We start with a nanobody of 119 residues, docked against a PadR family transcriptional regulator from archaea.

The target sequence: MFNEGKEKPLRRLKRKTTVENLWIYILKLLSEKPMYAYQLNRDIRDRFGFEIGSVSAYIVLYKLKNSGYVDIEWRNEGRPRKYYRITGSGRRLLKEGRAYMKKLIKMLE

The starting nanobody: QVQLAETGGGLVQPGGARTLSCAASESINSFLLMGWYRQAPGKPRELVAEIFKNGIIIYGDSLKGRFTISRDNAANTVNLQMNNLAPEDTALYYCNAESVSPNSYSLYWGQGTQVTVSS

Backbone model:
């Protein structure tokens, strides 16, 4: 064997298409409604069936925000509340990401 | 009721340094995260830095490594060391904390402390 601890191919594929590309799942959830960052961890597990670390959603949200794919929607519900929402650019990116995944599956048929 | 109190703001010359402190009414280690945001007039509030309970730190993109966030457990504060300050750093700096319990999420803000960078 070449490398000890080498991850099996299917497990590596699952990791690369879930936790390491978390942005597409976040954009999908935000395309449905604005959300707090913390809600995303639970909703990803419940909706998509994989776990993420408590920090992972925050890191990806900040990258998405800085790239213009999400915005912060400040709501005054007795005090400032920070909701993230998808932008027009974010919706286009989600659509492109889904199309790319469909293309890959078709190429493997 | 969680209370956050910022100190350390004021007038500073370009190139100068400042340390902001945020005192909390509860243990700083009871929150999921604590951090700093800032807001200049006419601009949206933006992330400066956050430190998570597990020690992971996130910095805002525009800081160019000039700012450092840390916890001081003895003082029960979260501190922001700001170096090489420039006029674009002029803003109201807010401390925040996020608290999580089963079926509960809360976001707390301090009142803010003004940092003004001018010659």
């Amino acid at each position: 064997m070449f490398n000890e601890g080498k991850e099996k191919p299917l497990r590596r594929l699952k990791r690369k298409t879930t936790v390491e590309n978390l942005w597409i799942y976040i954009l999908k959830l935000l395309s449905e409604k604005p959300m707090y960052a913390y809600q995303l961890n639970r909703d990803i597990r419940d909706r998509f069936g994989f776990e993420i670390g408590s920090v992972s959603a925050y890191i990806v949200l900040y990258k998405l925000k800085n790239s213009g794919y999400v915005d912060i929607e400040w709501r005054n519900e007795g005090r400032p509340r920070k909701y993230y929402r998808i932008t027009g650019s974010g919706r286009r990116l989600l659509k492109e990401g889904r199309a790319y995944m469909k293309k890959l599956i078709k190429m493997l048929e | 009721q969680v209370q956050l109190a910022e100190t350390g703001g004021g007038l500073v010359q370009p190139g100068g340094a400042r340390t902001l402190s945020c005192a909390a009414s509860e243990s700083i280690n009871s929150f999921l995260l604590m951090g700093w945001y800032r807001q200049a007039p006419g601009k949206p509030r933006e992330l400066v830095a956050e430190i998570f309970k597990n020690g992971i730190i996130i910095y805002g993109d525009s800081l160019k490594g000039r700012f450092t966030i840390s916890r001081d457990n003895a003082a029960n504060t979260v501190n922001l060391q700001m170096n090489n300050l420039a006029p674009e750093d002029t803003a109201l700096y807010y401390c925040n904390a996020e608290s999580v319990s089963p079926n509960s999420y809360s976001l707390y803000w301090g009142q803010g402390t003004q940092v003004t960078v001018s010659s």

Numbering runs sequentially along each chain, with no antibody scheme applied. Everything here, structures and outcomes alike, comes from computation rather than measurement.

The binder sits across a helical surface and a neighbouring pair of strands. On the helical side, its CDR1 residues Leu32 and Leu33 rest against the target's Tyr58. In CDR2, Phe52, Ile56 and Ile58 together cover the target's Val55, Tyr58, Ile59 and Tyr62. In CDR3, Glu98 hydrogen-bonds to the target's Tyr58, while Val100 and Tyr105 meet the target's Tyr38.

On the strand side, the binder's framework residues Arg45 and Trp109 lie against the target's Trp74. The target's Lys82 takes a hydrogen bond from the binder's Tyr37 and forms salt bridges with its Glu50 and Glu98. This design is our current lead.

## Mutant 1: I56L

Relative to the current lead, I56L is predicted to weaken the association with the target. The binder's Ile56, in CDR2, leans on the target's Val55, and with leucine the complex can no longer be modelled with confidence. The two side chains are equally large and similarly greasy, but isoleucine branches closer to the backbone. That shape may be what suits this spot.

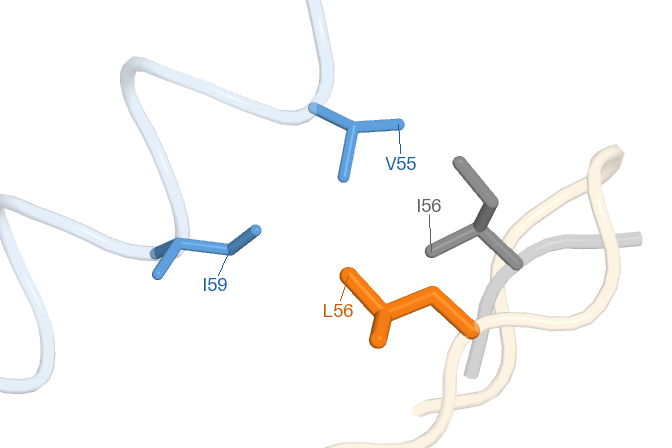
I56L beside the target's Val55 and Ile59, with the old side chain gray, the new one orange and target residues blue. The close-ups each come from a single predicted structure, whose polar contacts are dashed; the description keeps to bonds found in a majority of the models.

## Mutant 2: L33I, F52Y, V100A

With L33I, F52Y and V100A, the binder is expected to bind more loosely. In the lead, Leu33 touches the target's Tyr58, Phe52 spans its Val55 and Tyr58, and Val100 meets its Tyr38. The mutant has no reliable placement. Moving a branch, adding a hydroxyl and trimming a side chain could each disturb hydrophobic packing, and we cannot tell which matters.

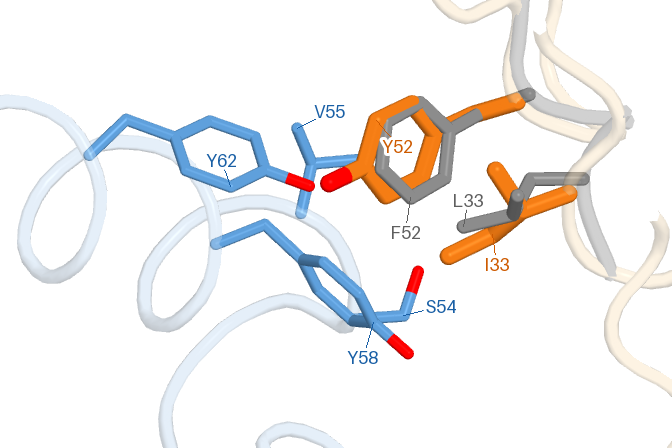
F52Y and L33I laid onto the lead's pose, near the target's Ser54, Val55, Tyr58 and Tyr62.

## Mutant 3: L33Y, F52G, Y105R

With L33Y, F52G and Y105R, the modelled hold on the target loosens, and the pose becomes uncertain. Around the target's Tyr58, one edit adds bulk and another removes a whole ring. The third puts a positive charge where the binder's Tyr105 lies against the target's Tyr36 and Tyr38. Any of them could be responsible. We keep the starting design.

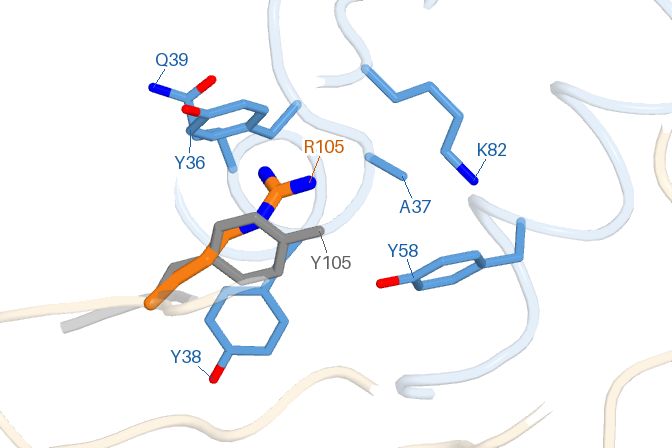
Y105R laid onto the lead's pose, among target residues including Tyr36, Tyr38 and Tyr58.

## Mutant 4: Y105A

What Y105A does to predicted binding is strengthen it. Alanine gives up the contact with the target's Tyr36 but keeps the one with Tyr38. Now look at its CDR3 neighbours: Ser101 and Pro102 gain backbone hydrogen bonds to the target's Tyr38, and Leu107 comes to rest on the target's Arg81.

There is a price, since the binder's Ile56 leaves the target's Val55 and its Glu98 loses the salt bridge to Lys82. Still, removing the ring seems to let the loop settle more closely. Y105A becomes part of the current lead.

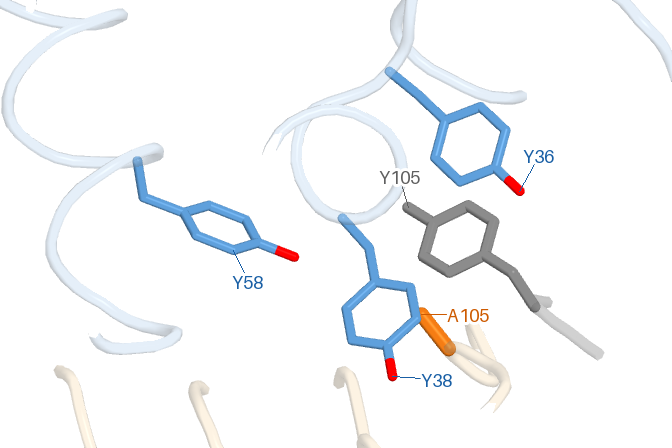
Y105A with the target's Tyr36, Tyr38 and Tyr58.

## Mutant 5: Y108N

Should Y108N be made, recognition of the target is predicted to deteriorate sharply. The binder's Tyr108, late in CDR3, only grazes the target's Arg79, yet the asparagine mutant yields no dependable complex. So faint a contact does not explain so large a loss. Perhaps the ring supports the loop's own shape.

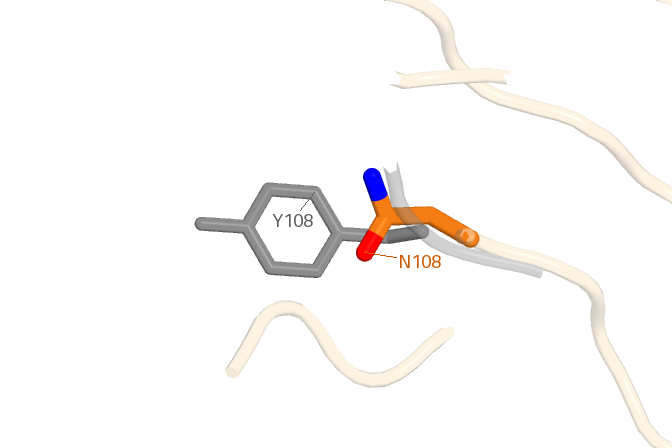
Y108N, with no target residue near enough to be drawn.

## Mutant 6: F52L, I58E, S104F

Relative to the current lead, F52L, I58E and S104F greatly weaken the computed association, leaving the docking unresolved. The binder's Phe52 loses its aromatic face. Its Ile58, which sits against the target's Ile59 and Tyr62, becomes a charge on a hydrophobic patch. Its Ser104, with a backbone hydrogen bond to the target's Tyr38, becomes bulky. Burying a charge is usually costly, but this mutant does not isolate that effect.

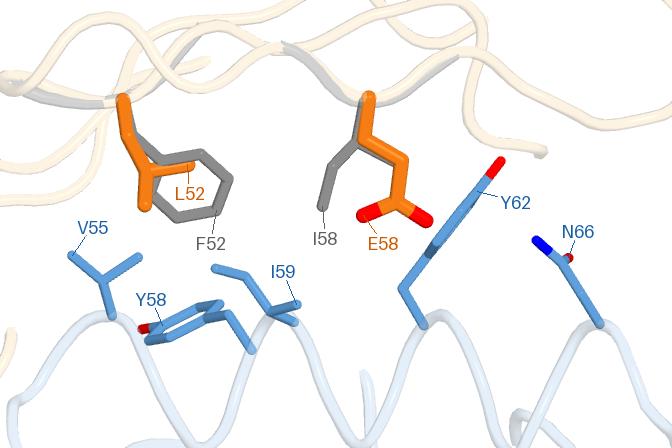
F52L and I58E laid onto the lead's pose, near the target's Val55, Tyr58, Ile59 and Tyr62.

## Mutant 7: N54I, N103W, S104W

With N54I, N103W and S104W, the binder is expected to bind far more loosely. The binder's Asn54 merely brushes the target's Val55, and its Asn103 does the same at Tyr38 and Arg42. One might hope that larger hydrophobic groups would fill out these contacts, but no credible pose emerges. Adjacent tryptophans may crowd CDR3 where Ser104 bonds to the target's Tyr38, or the isoleucine may upset CDR2.

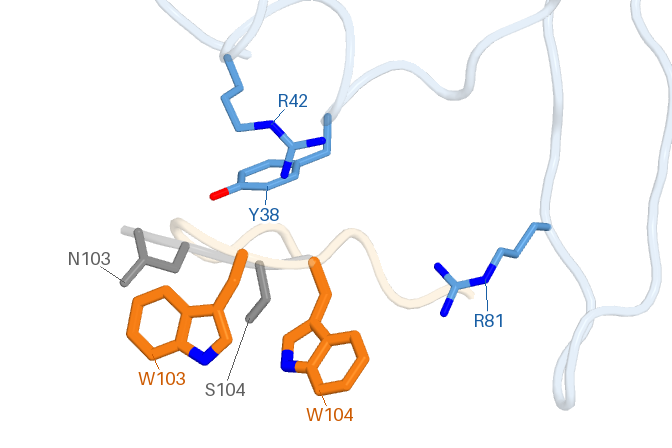
S104W and N103W near the target's Tyr38, Arg42 and Arg81.

## Mutant 8: Y108L

With Y108L, the predicted hold loosens a great deal, and again the binder cannot be placed reliably. Leucine fares badly just as asparagine does, so hydrophobicity alone seems insufficient. Both lack the ring, which fits a structural role for the binder's Tyr108, though its slight touch on the target's Arg79 tells us little.

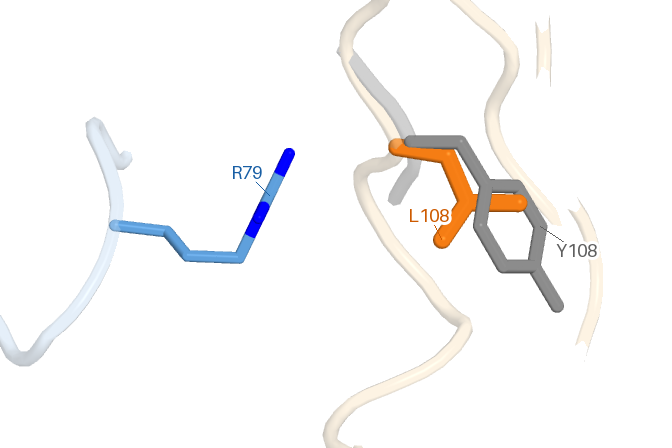
Y108L near the target's Arg79.

## Mutant 9: I58L

What I58L does to modelled binding is strengthen it greatly. This CDR2 position meets the target's Ile59 and Tyr62 both before and after the edit, and elsewhere the binder's Pro102 actually loses its backbone hydrogen bond to the target's Tyr38. The contacts do not account for the gain. Leucine, branching farther out, may simply fit that hydrophobic surface better.

Notice that the same swap is unfavorable at the binder's position 56, so its value depends on the site. The current lead now carries Y105A and I58L.

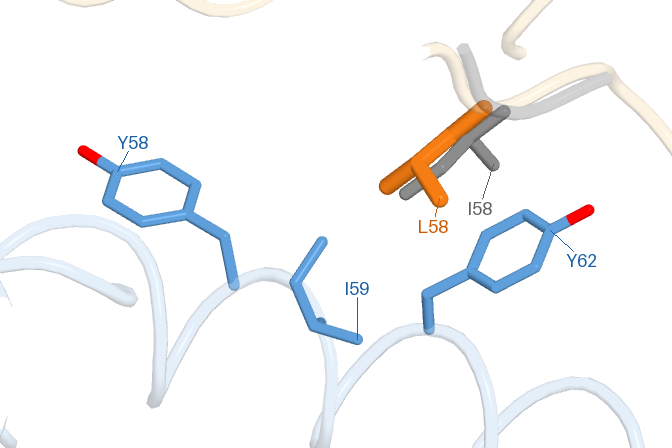
I58L with the target's Tyr58, Ile59 and Tyr62.

## Mutant 10: E98Y

Should E98Y be made, recognition is expected to deteriorate severely. The binder's Glu98 lies against the target's Tyr58 and hydrogen-bonds to it. With tyrosine, the model finds no trustworthy arrangement. A carboxylate is a good acceptor for a tyrosine hydroxyl, and a larger, neutral ring probably cannot reproduce that bond in the same space.

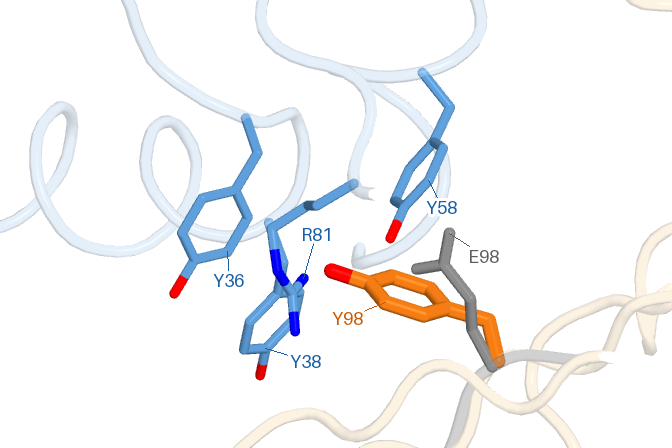
E98Y laid onto the lead's pose, among the target's Tyr36, Tyr38, Tyr58 and Arg81.

## Mutant 11: Y59M

Relative to the current lead, Y59M markedly weakens the predicted association. The binder's Tyr59, in CDR2, makes a backbone hydrogen bond to the target's Tyr62, and methionine keeps it. The changes come farther away. The binder's Glu50 gains a salt bridge to the target's Lys82, while Ala105 loses its backbone hydrogen bond to the target's Arg81 and Leu107 loses its packing there. The tyrosine may help set the binder's overall seating, and the salt bridge does not appear to repay the losses in CDR3.

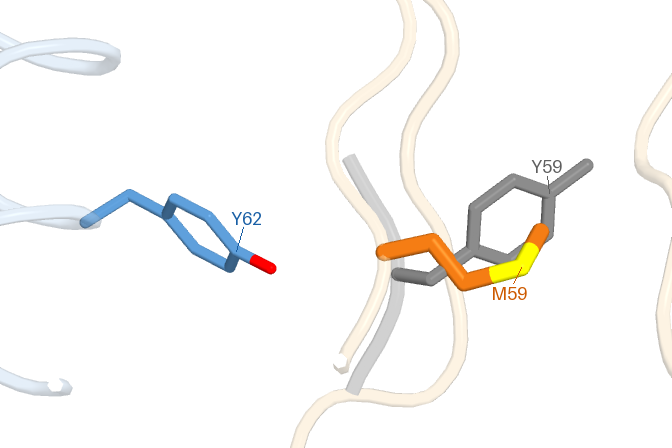
Y59M beside the target's Tyr62.

## Mutant 12: F52I

With F52I, the binder is computed to bind much more loosely, with no well-defined pose. The binder's Phe52 has changed before in company, and here it changes alone. Its ring covers the target's Val55 and Tyr58, and a smaller, branched side chain probably cannot span both. Every mutant so far that replaces this phenylalanine falls behind.

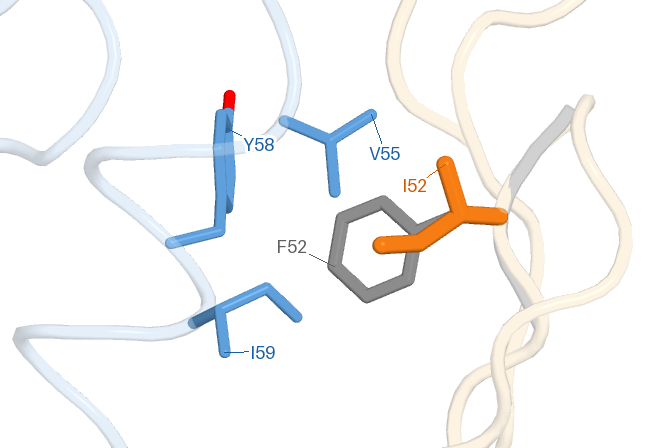
F52I laid onto the lead's pose, near the target's Val55, Tyr58 and Ile59.

## Mutant 13: A105E

With A105E, the modelled hold loosens drastically. In the lead, the binder's Ala105 nestles against the target's Tyr38 and makes a backbone hydrogen bond to its Arg81. A nearby arginine might seem to invite glutamate, but the placement becomes unreliable. Since alanine also outperforms tyrosine, this position probably does best with a small, uncharged side chain that lets the backbone come close.

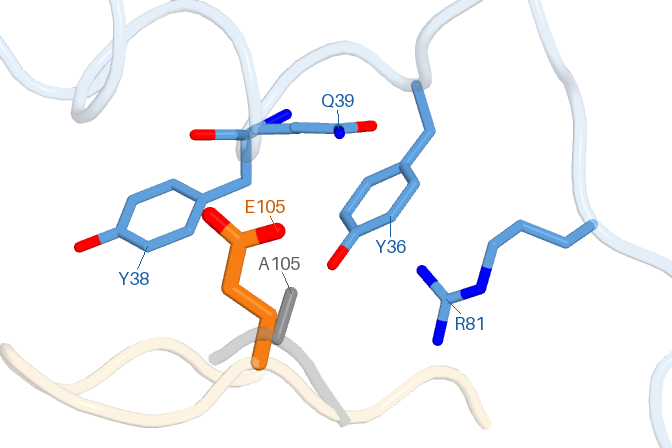
A105E laid onto the lead's pose, among the target's Tyr36, Tyr38, Gln39 and Arg81.

## Mutant 14: I56P

What I56P does to predicted binding is weaken it greatly. In the current lead, the binder's Ile56 rests on the target's Ile59, and with proline we get no convincing complex. Proline shortens the side chain's reach and constrains the backbone. Taken with the leucine result, this suggests that isoleucine's particular shape matters here.

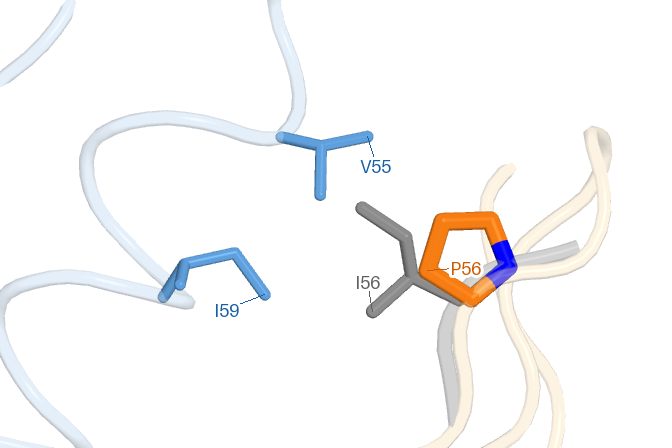
I56P laid onto the lead's pose, near the target's Val55 and Ile59.

## Mutant 15: L32P, S101T, Y108F

Should L32P, S101T and Y108F be made, computed recognition deteriorates steeply and the docking is left in doubt. Proline replaces a CDR1 leucine that touches the target's Tyr58. Threonine adds a branch where the binder's backbone bonds to the target's Tyr38. Phenylalanine keeps the ring near the target's Arg79 but drops the hydroxyl. With all three together, we cannot say whether that ring alone would suffice.

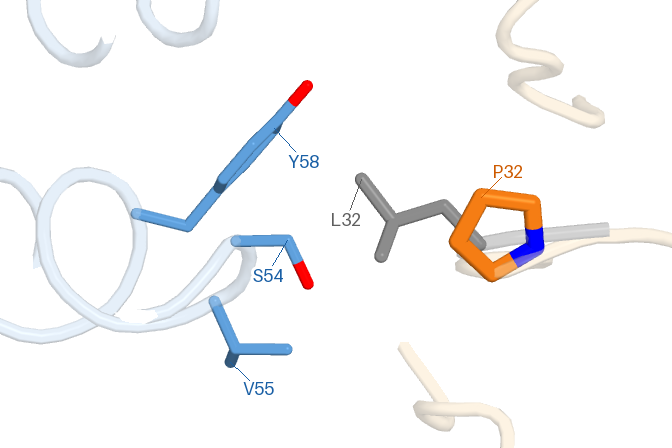
L32P laid onto the lead's pose, near the target's Ser54, Val55 and Tyr58.

## Mutant 16: P102R, S106E, L107W

Relative to the current lead, P102R, S106E and L107W are predicted to strengthen the association. All three lie in CDR3. Pro102 only skims the target's Tyr38, and the arginine replacing it finds no lasting partner. Ser106 has no stable contact, whereas Glu106 forms a salt bridge with the target's Arg79.

Trp107 keeps leucine's packing against the target's Arg79 and Arg81 and its backbone hydrogen bond to Arg79. It also reaches the target's Glu77 and hydrogen-bonds to the backbone of Pro80. An acid and a broad indole ring are plausible partners for an arginine-rich surface, although no single edit can take the credit. All three go forward into the current lead.

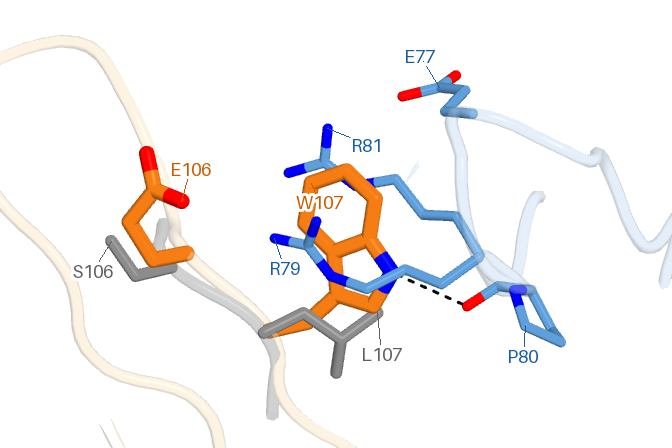
L107W and S106E with the target's Glu77, Arg79, Pro80 and Arg81.

## Mutant 17: L32F, Y59R, S101L

With L32F, Y59R and S101L, the binder is expected to bind far more loosely, and its position is no longer secure. In the lead, Leu32 fits against the target's Ser54 and Tyr58, while Tyr59 and Ser101 make backbone hydrogen bonds to the target's Tyr62 and Tyr38, respectively. Added bulk or the new charge could disturb these close approaches. Losing the binder's Tyr59 is already unfavorable with methionine, but we cannot divide the blame here.

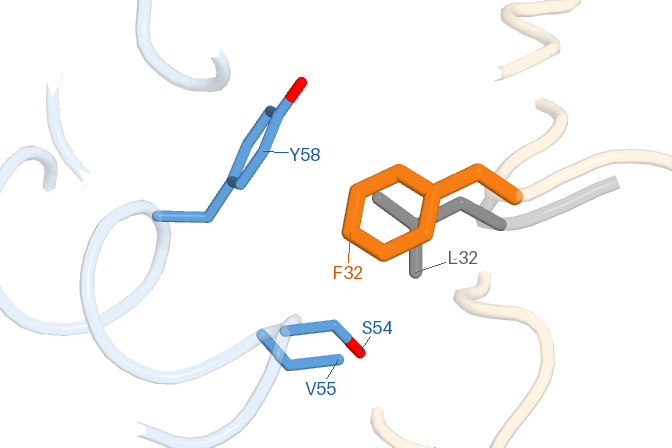
L32F near the target's Ser54, Val55 and Tyr58.

## What the target wants

The best design overall is mutant 16, carrying I58L, P102R, Y105A, S106E and L107W. It is predicted to bind far better than the start, and its interface is modelled with confidence.

Its sequence: QVQLAETGGGLVQPGGARTLSCAASESINSFLLMGWYRQAPGKPRELVAEIFKNGIILYGDSLKGRFTISRDNAANTVNLQMNNLAPEDTALYYCNAESVSRNSAEWYWGQGTQVTVSS

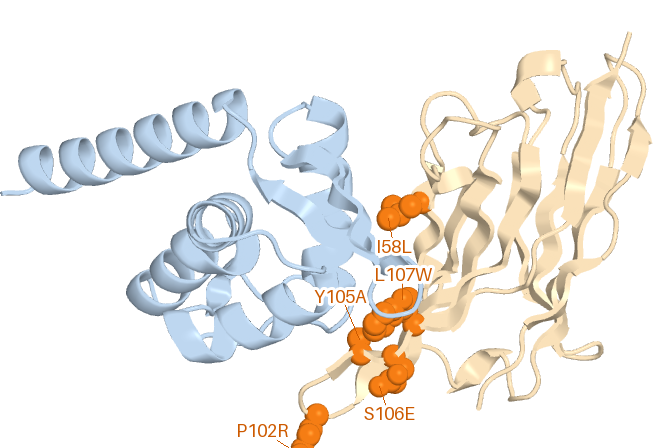
The whole final complex, with the target pale blue, the binder pale orange and side chains that differ from the start as orange spheres.

On the helical side, the predictions favor closely fitted hydrophobic groups over the target's Val55, Tyr58, Ile59 and Tyr62. For the binder, that means phenylalanine at 52, isoleucine at 56 and leucine at 58, alongside the retained Leu32 and Leu33. They also favor keeping Glu98 as a hydrogen-bond partner for the target's Tyr58.

Near the target's Tyr38 and Arg81, they favor alanine at binder position 105, with the CDR3 backbone close enough to hydrogen-bond. Along the target's Glu77 to Arg81, they favor Glu106 and Trp107, tested only together and with Arg102. The binder's Tyr37, Arg45 and Trp109, never varied, complete the contact around the target's Trp74, Pro80 and Lys82.

The predictions argue against a large or charged side chain at binder position 105, a tyrosine at 98, and the replacements tried for Phe52 and Ile56. They also favor leaving the binder's Tyr59 and Tyr108 alone, since a side chain that does little at the interface may still help hold the binder in shape.